Client: Which surface of the target does this binder cover?

Consultant: The target is a YbjN domain-containing protein from Pseudonocardiaceae. The site spans a strand edge, the loop after it and neighboring helices, where glutamates lie among hydrophobic side chains. Every structure and binding outcome discussed here is a computational prediction, not a measurement.

Client: The target sequence is: MAAWADLVRFVDREYDVTRRGADEVRVRIHYSGEDVDDDERTQIAVVAREQVDGQEWVQIATPFARVGEVDVRQVLASVGATTVVGGVVIMGDYLVLRHSLPLRNLDLNEFVEPLELVAGSAELLEEQFTGGDYY

The starting minibinder, 88 residues long, is: MIYVFLRLPDGKKYSPALIAAFERELEEVVRILREKFGDKKDDYGYPYISGKAILLVGVPVFTVVVRTEEVRKEAARLLKEMKEKLLQ

Structure prediction before any mutation:
């Protein structure tokens, strides 16, 4: 059983990993605008292993706002109108864009594409609702 | 990975035809970047350079995803040119 270990190895090679634990890896995602001189912004995406009904799953989660600092109803409406990958949940004090995939027979493109969409959408939601603060 | 965003000016309406033009030009930007820096893929077959339209209600955004600062700088330049071209 090496599916999680293979995924972590891939992520460690291809992404800017900032933290690694037994059941999670955190990656720093870098953002810039079309002006070459714009300051870089970053966001953390958490890739976590979960057990669901005896099977392993991977969860991609990106916090993008604090619950008390935004209009949650407006956030939910925006996500519901436009987003194909990811849903919004509250985790502690944070709004988090989250997507989960089964690890059994996971192709890596089935992981990379959702990671890119969740991370990009979370950055846009953060910019739209908070003005680009980092987490 | 590095996300390079093209943000359209806030407070304007954008016709579906203009949005489609941006989507087509985004594909061209990706093509140019791949020609210049290589059509590289990781060990699992995923491209190092990709383009995405990430659309939120009222905020159309076009994105190039890249892996290095060298490609980021060129992507930003091309996206800025695309924006100026289409929003004359």
């Amino acid at each position: 059983m090496a599916a999680w270990a293979d995924l972590v190895r891939f992520v460690d090679r291809e992404y800017d990993v900032t933290r690694r634990g037994a059941d999670e890896v955190r990656v720093r995602i870098h953002y810039s605008g079309e002006d070459v001189d714009d300051d870089e912004r970053t966001q953390i995406a958490v890739v976590a292993r979960e057990q669901v009904d005896g099977q392993e799953w991977v969860q991609i989660a990106t916090p993008f706002a604090r619950v008390g600092e935004v209009d949650v109803r407006q956030v939910l409406a925006s996500v519901g109108a436009t987003t194909v990958v990811g849903g919004v949940v509250i985790m502690g004090d944070y709004l988090v864009l989250r997507h989960s995939l089964p690890l059994r027979n996971l192709d890596l493109n089935e992981f990379v594409e959702p990671l890119e969409l969740v991370a990009g959408s979370a950055e846009l939601l953060e910019e739209q609702f908070t003005g680009g603060d980092y987490y | 990975m590095i996300y390079v965003f093209l943000r359209l000016p806030d407070g304007k309406k954008y016709s579906p035809a203009l949005i489609a033009a941006f989507e087509r030009e985004l594909e061209e930007v990706v093509r140019i970047l791949r020609e210049k820096f290589g059509d590289k893929k990781d060990d699992y077959g995923y491209p190092y350079i990709s383009g995405k339209a990430i659309l939120l209600v009222g905020v159309p955004v076009f994105t190039v995803v890249v892996r290095t600062e060298e490609v980021r700088k060129e992507a930003a330049r091309l996206l800025k040119e695309m924006k100026e071209k289409l929003l004359q």

What does F5Q do?

Consultant: F5 is in the binder's first strand, and its contacts are unclear because the starting design cannot be placed reliably on the target. The mutant is a far better predicted binder and becomes the best design so far. Q5 rests against target Y31 and forms a backbone hydrogen bond with target S32. A slimmer, polar side chain may let the strands pair more easily.

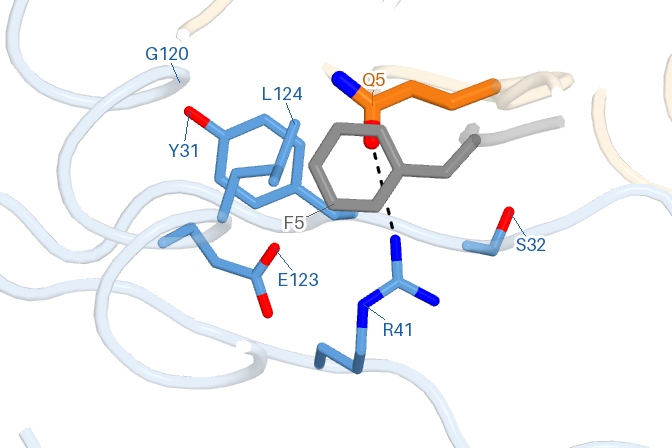
F5Q near target Y31, S32 and R41, with the old side chain gray, the new one orange and target residues blue. In every panel, a dashed line is a polar contact in that particular model; a bond that most other predictions lack is treated as absent in the text.

Client: What about adding S50Y+I54R?

Consultant: Both are in the second strand, where S50 has no consistent partner and I54 grazes target L117. The pair is predicted to boost binding and is carried forward. Y50 hydrogen-bonds to target E116, while R54 forms a salt bridge with it and lies against target L117. Both plausibly suit this partly acidic, partly hydrophobic helix, though their contributions cannot be separated.

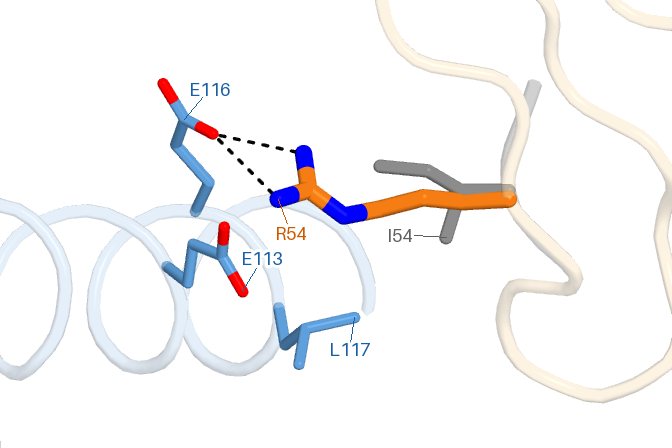
I54R beside target E113, E116 and L117.

Client: And Q5L+A76I?

Consultant: Q5 contacts target Y31 and S32, and A76, in the second helix, touches target E34. This mutant scores below the best design so far and is dropped. Those contacts persist and new hydrogen bonds appear, although binder Y50 stops packing against target E116. The contacts don't readily explain the decline.

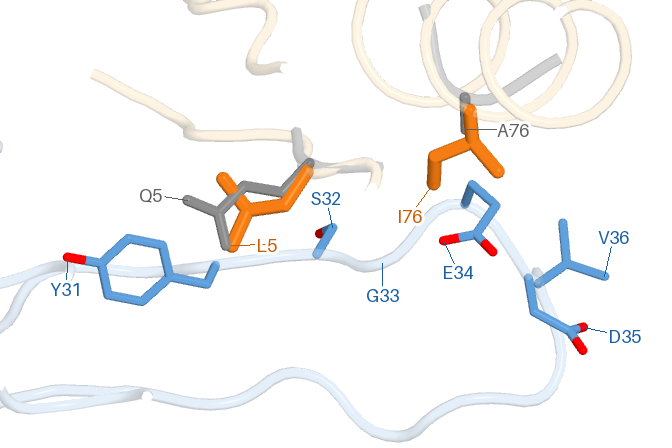
Q5L+A76I around target Y31, S32 and E34.

Client: How does D42S+Y46I fare?

Consultant: In this binder loop, D42 sits against the similarly charged target E14, and Y46 leans on target L108 and V112. The pair is predicted to be advantageous and joins the best design so far. S42 hydrogen-bonds to target E14, and I46 settles against target F10 and E14. Relief of charge repulsion, the new packing or both could be responsible.

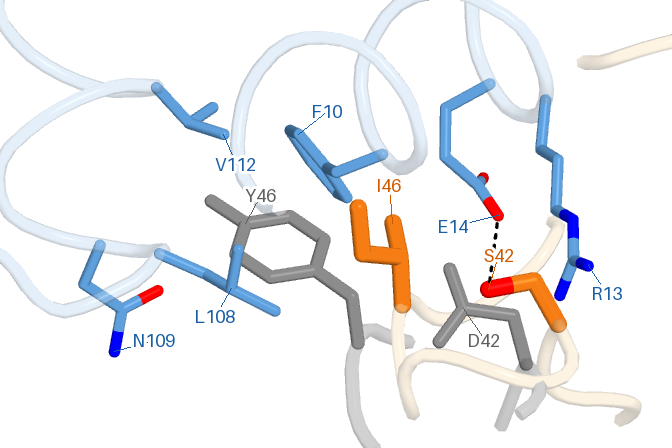
D42S+Y46I with target F10, E14, L108 and V112.

Client: What happens with Y3F+I46V?

Consultant: Y3, in the first strand, pairs with target H30 and S32, touches target I29 and Y31, and hydrogen-bonds to target E116. I46 contacts target F10 and E14. The mutant scores about the same and is not kept. F3 loses the bond to target E116 and V46 loses target F10, so neither contact seems essential.

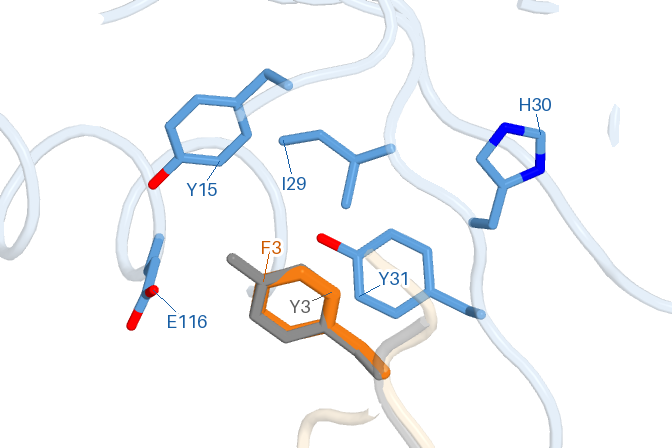
Y3F among target I29, Y31 and E116.

Client: And K73I?

Consultant: K73, in the second helix, rests on target V36. The mutation is predicted to be tolerated, without a gain that would carry it forward. I73 touches the same valine, suggesting that the charge matters little here.

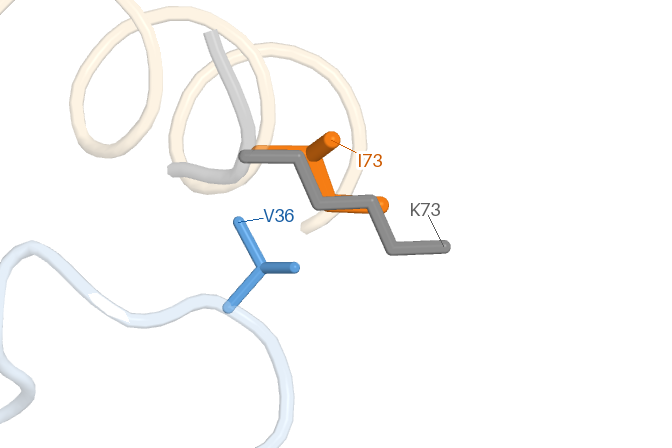
K73I next to target V36.

Client: What about K80Y, further along that helix?

Consultant: K80 lies against target E34. Predicted binding hardly moves, so lysine stays. Y80 makes the same contact, which apparently either side chain can supply.

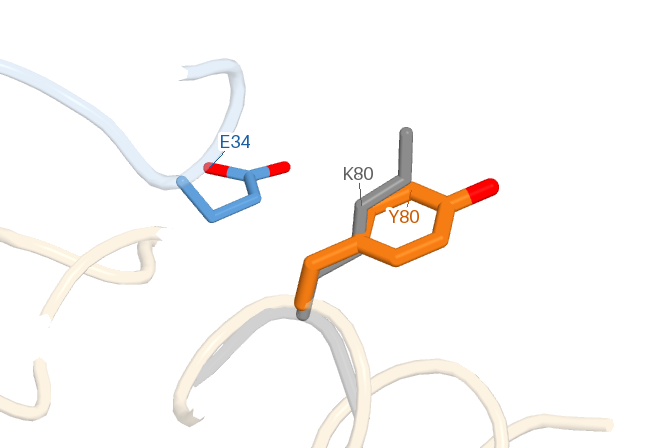
K80Y next to target E34.

Client: How does Q5E+Y44F compare?

Consultant: Q5 touches target Y31 and now pairs with the backbone of both target S32 and E34. Loop residue Y44 contacts target F10, R13, E14 and L108. The mutant scores level with the best design so far, which stands. F44 keeps those neighbors and adds target R9. E5 gains a salt bridge to target R41 but approaches target E123, so attraction and repulsion may cancel.

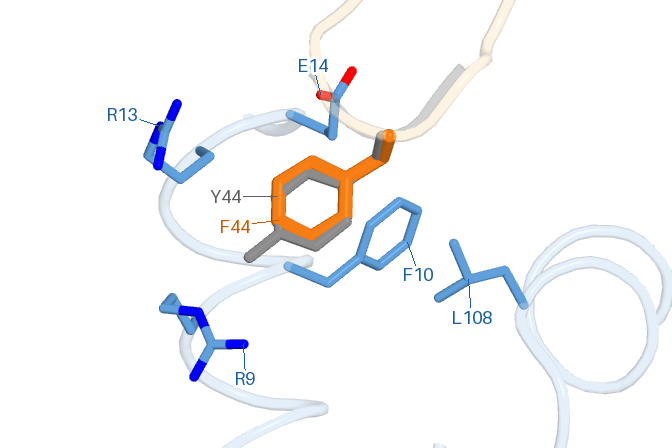
Y44F among target R9, F10, R13, E14 and L108.

Client: What does S42W+R67E do?

Consultant: Both loop residues engage target E14, S42 by a hydrogen bond and R67 by a salt bridge. The mutant underperforms in silico. W42 still hydrogen-bonds there, but E67 puts a negative charge beside the glutamate, and binder Y44 and I46 lose some packing. Charge reversal is a plausible cause, though the bulky tryptophan may also disturb its loop.

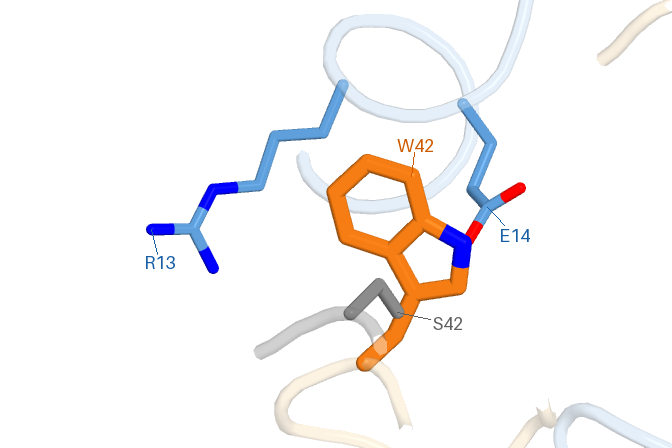
S42W near target R13 and E14.

Client: And Y3L+R67Y?

Consultant: Y3 lies against target I29, Y31 and E116, while R67 bridges to target E14. This is a poorer predicted binder. L3 preserves the strand pairing but packs only against target Y31, and Y67 just brushes target E14. Reduced packing, the missing salt bridge or both may account for it.

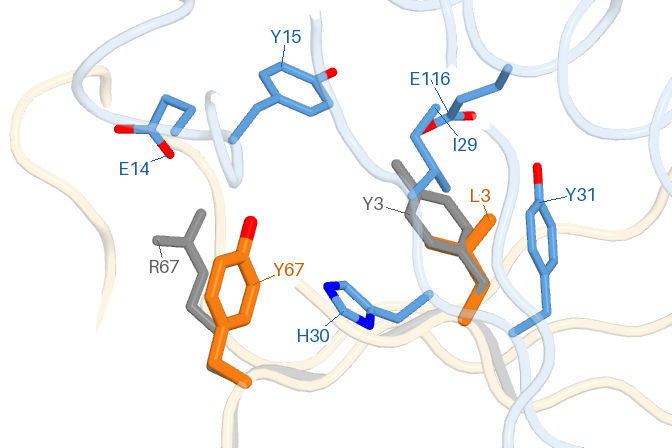
Y3L+R67Y with target E14, I29, Y31 and E116.

Client: What about L6F+R7K?

Consultant: In the first strand, L6 touches target E34. R7 forms salt bridges with target E123 and E127 and rests on target L124, but is near the positive target R41. The pair is predicted to be neutral and is not adopted. F6 hardly reaches target E34, while K7 retains target L124 and E127. Losing a salt bridge may be offset by less repulsion from target R41.

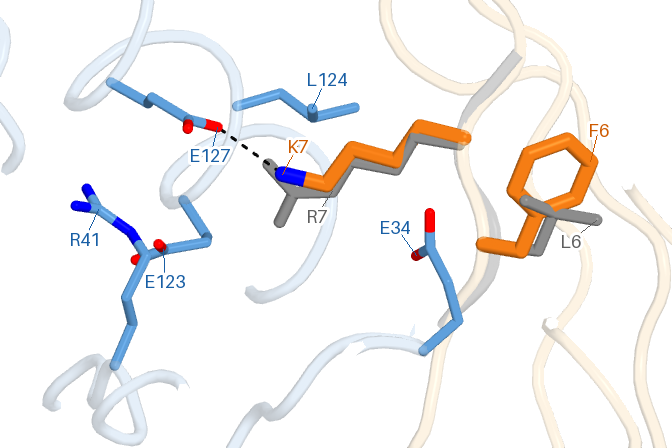
L6F+R7K with target E34, R41, E123, L124 and E127.

Client: How does Y44D+R67H turn out?

Consultant: Y44 covers target F10, R13, E14 and L108, and R67 pairs with the charge of target E14. These mutations are predicted to diminish binding. D44 gains a salt bridge to target R13, but H67 offers target E14 only a hydrogen bond, and binder S42 and I46 lose their hold on that glutamate. Weaker engagement of it may be the cost, from either mutation.

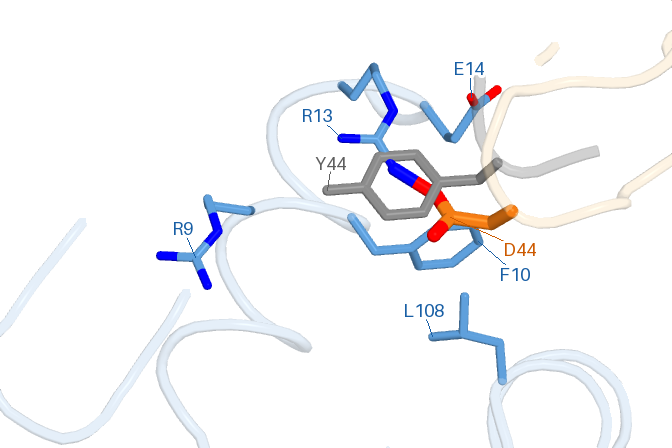
Y44D among target F10, R13, E14 and L108.

Client: And Q5I+R54Y?

Consultant: Q5 lies along target Y31, S32 and E34, and R54 forms salt bridges with target E113 and E116. The mutant scores below the best design so far. I5 loses the backbone bond to target E34. Y54 still touches target L117 and hydrogen-bonds to target E116, but cannot form salt bridges. Lost charge pairing could explain this, as could a hydrophobic residue at position 5.

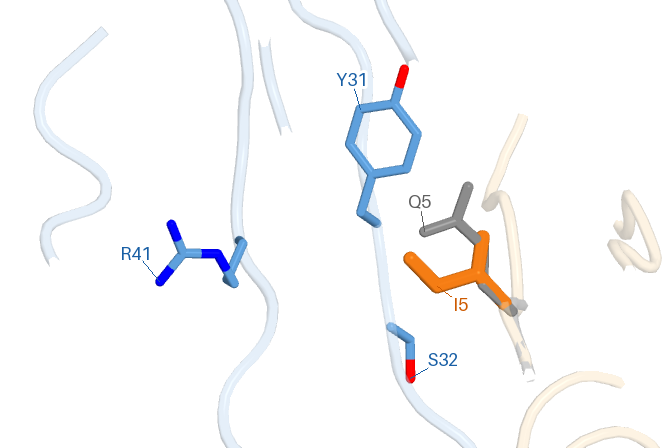
Q5I near target Y31, S32 and R41.

Client: What does K52R do?

Consultant: K52, in the second strand, has a salt bridge to target E113. The mutant is an equivalent predicted binder, so lysine remains. R52 bridges to target E116 instead, and binder R54 loses its link to target E113. The charges seem to rearrange without net benefit.

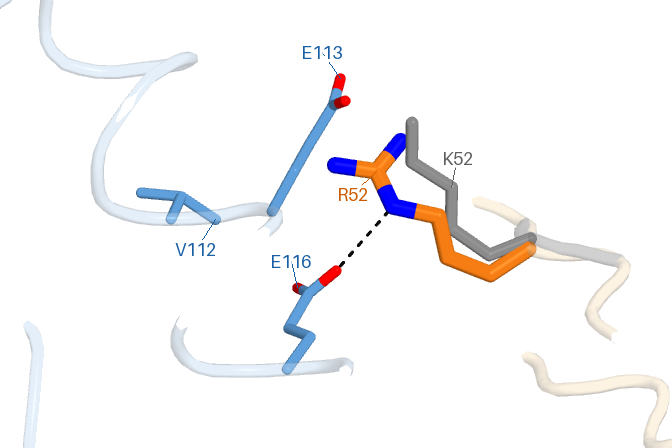
K52R beside target V112, E113 and E116.

Client: What about Y3F+R72P?

Consultant: Y3 sits on the target strand and hydrogen-bonds to target E116. R72, in the second helix, hydrogen-bonds to the backbone of target V36. The combination is predicted to be damaging. F3 loses only its side-chain hydrogen bond, P72 has no lasting contact, and binder L56 and A76 lose some packing. Since Y3F is tolerated alongside I46V, suspicion falls on proline, which cannot donate that bond and may distort the helix.

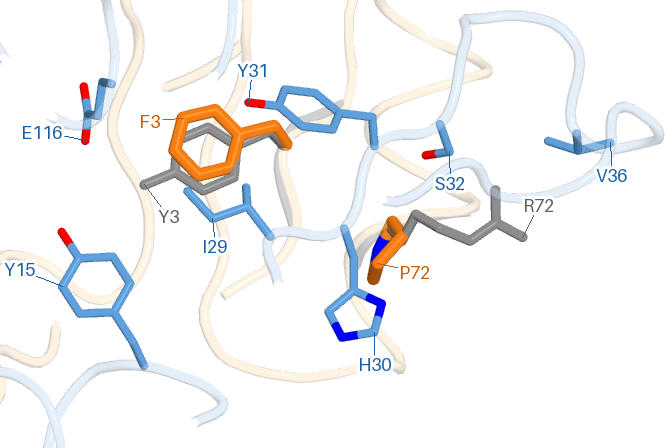
Y3F+R72P with target I29, Y31, V36 and E116.

Client: How does L56Y+R72V fare?

Consultant: L56, in the second strand, nestles against target L117, G120 and L124, while R72 holds the backbone of target V36. In silico, the mutant underperforms. Y56 keeps that packing, adds target S121 and bonds to the backbone of target E116. V72 only skims target S32, and binder A76 loses target V36. Losing R72 again looks costly, but the tyrosine may contribute.

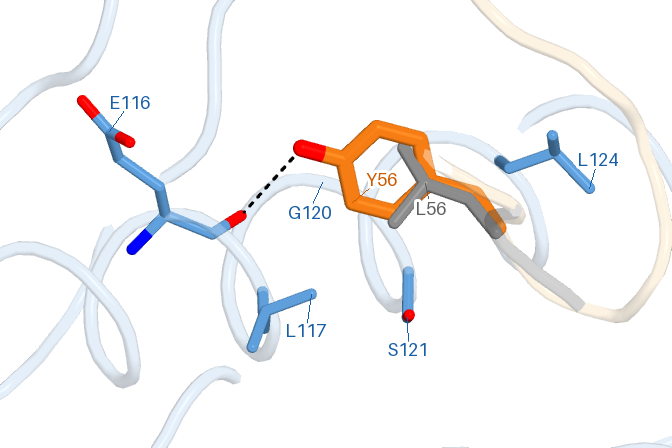
L56Y against target E116, L117, G120, S121 and L124.

Client: And R54K+L56R?

Consultant: R54 bridges to target E113 and E116, and L56 covers target L117, G120 and L124. This is a far poorer predicted binder. K54 touches target L117 but makes neither salt bridge, and R56 keeps only target G120 and L124. Placing a charge on a hydrophobic patch probably compounds the lost salt bridges, though neither mutation appears alone.

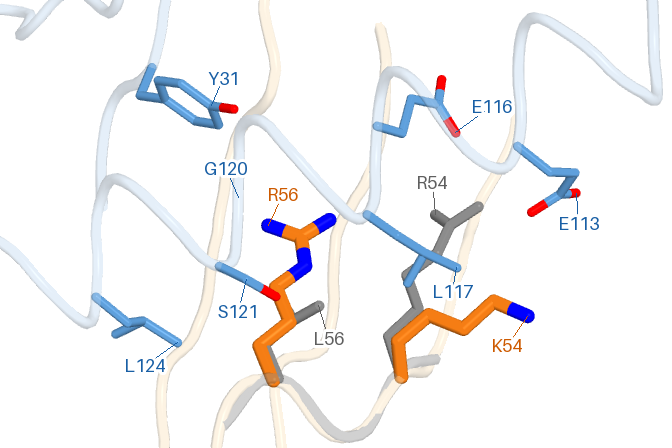
R54K+L56R with target E113, E116, L117, G120 and L124.

Client: Which design ranks highest overall?

Consultant: The one carrying F5Q+D42S+Y46I+S50Y+I54R. It is a far better predicted binder than the start, with a confidently modelled interface. Its sequence is: MIYVQLRLPDGKKYSPALIAAFERELEEVVRILREKFGDKKSDYGIPYIYGKARLLVGVPVFTVVVRTEEVRKEAARLLKEMKEKLLQ

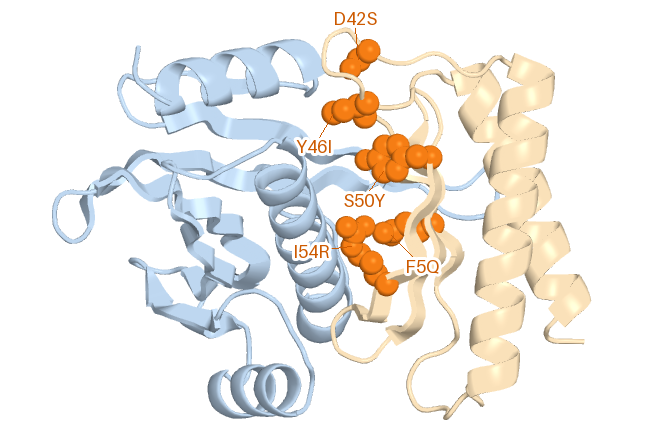
The whole final complex, with the target pale blue, the binder pale orange and side chains that differ from the start as orange spheres.

Client: So what does this target want from a binder?

Consultant: The predictions favor a first strand that pairs with the backbone of target H30, S32 and E34, with an aromatic residue at binder position 3 and glutamine, or perhaps glutamate, at 5. F5Q is the only gain traced to a single mutation, so the other preferences are inferred from pairs.

On the helical face, they favor binder R54 and Y50 at the acidic patch of target E113 and E116, and binder L56 against target L117 and L124. Around target F10 and E14, they favor a small neutral residue at binder position 42, an aromatic at 44, a branched hydrophobic residue at 46 and arginine at 67. Binder R72 appears to secure the target loop at V36, while binder positions 6, 7, 52, 73 and 80 accept the substitutions tried.

For predicted binding, avoid hydrophobic residues at position 5, negative charge near target E14, a charge at position 56, and replacing the binder's arginines at 54, 67 and 72.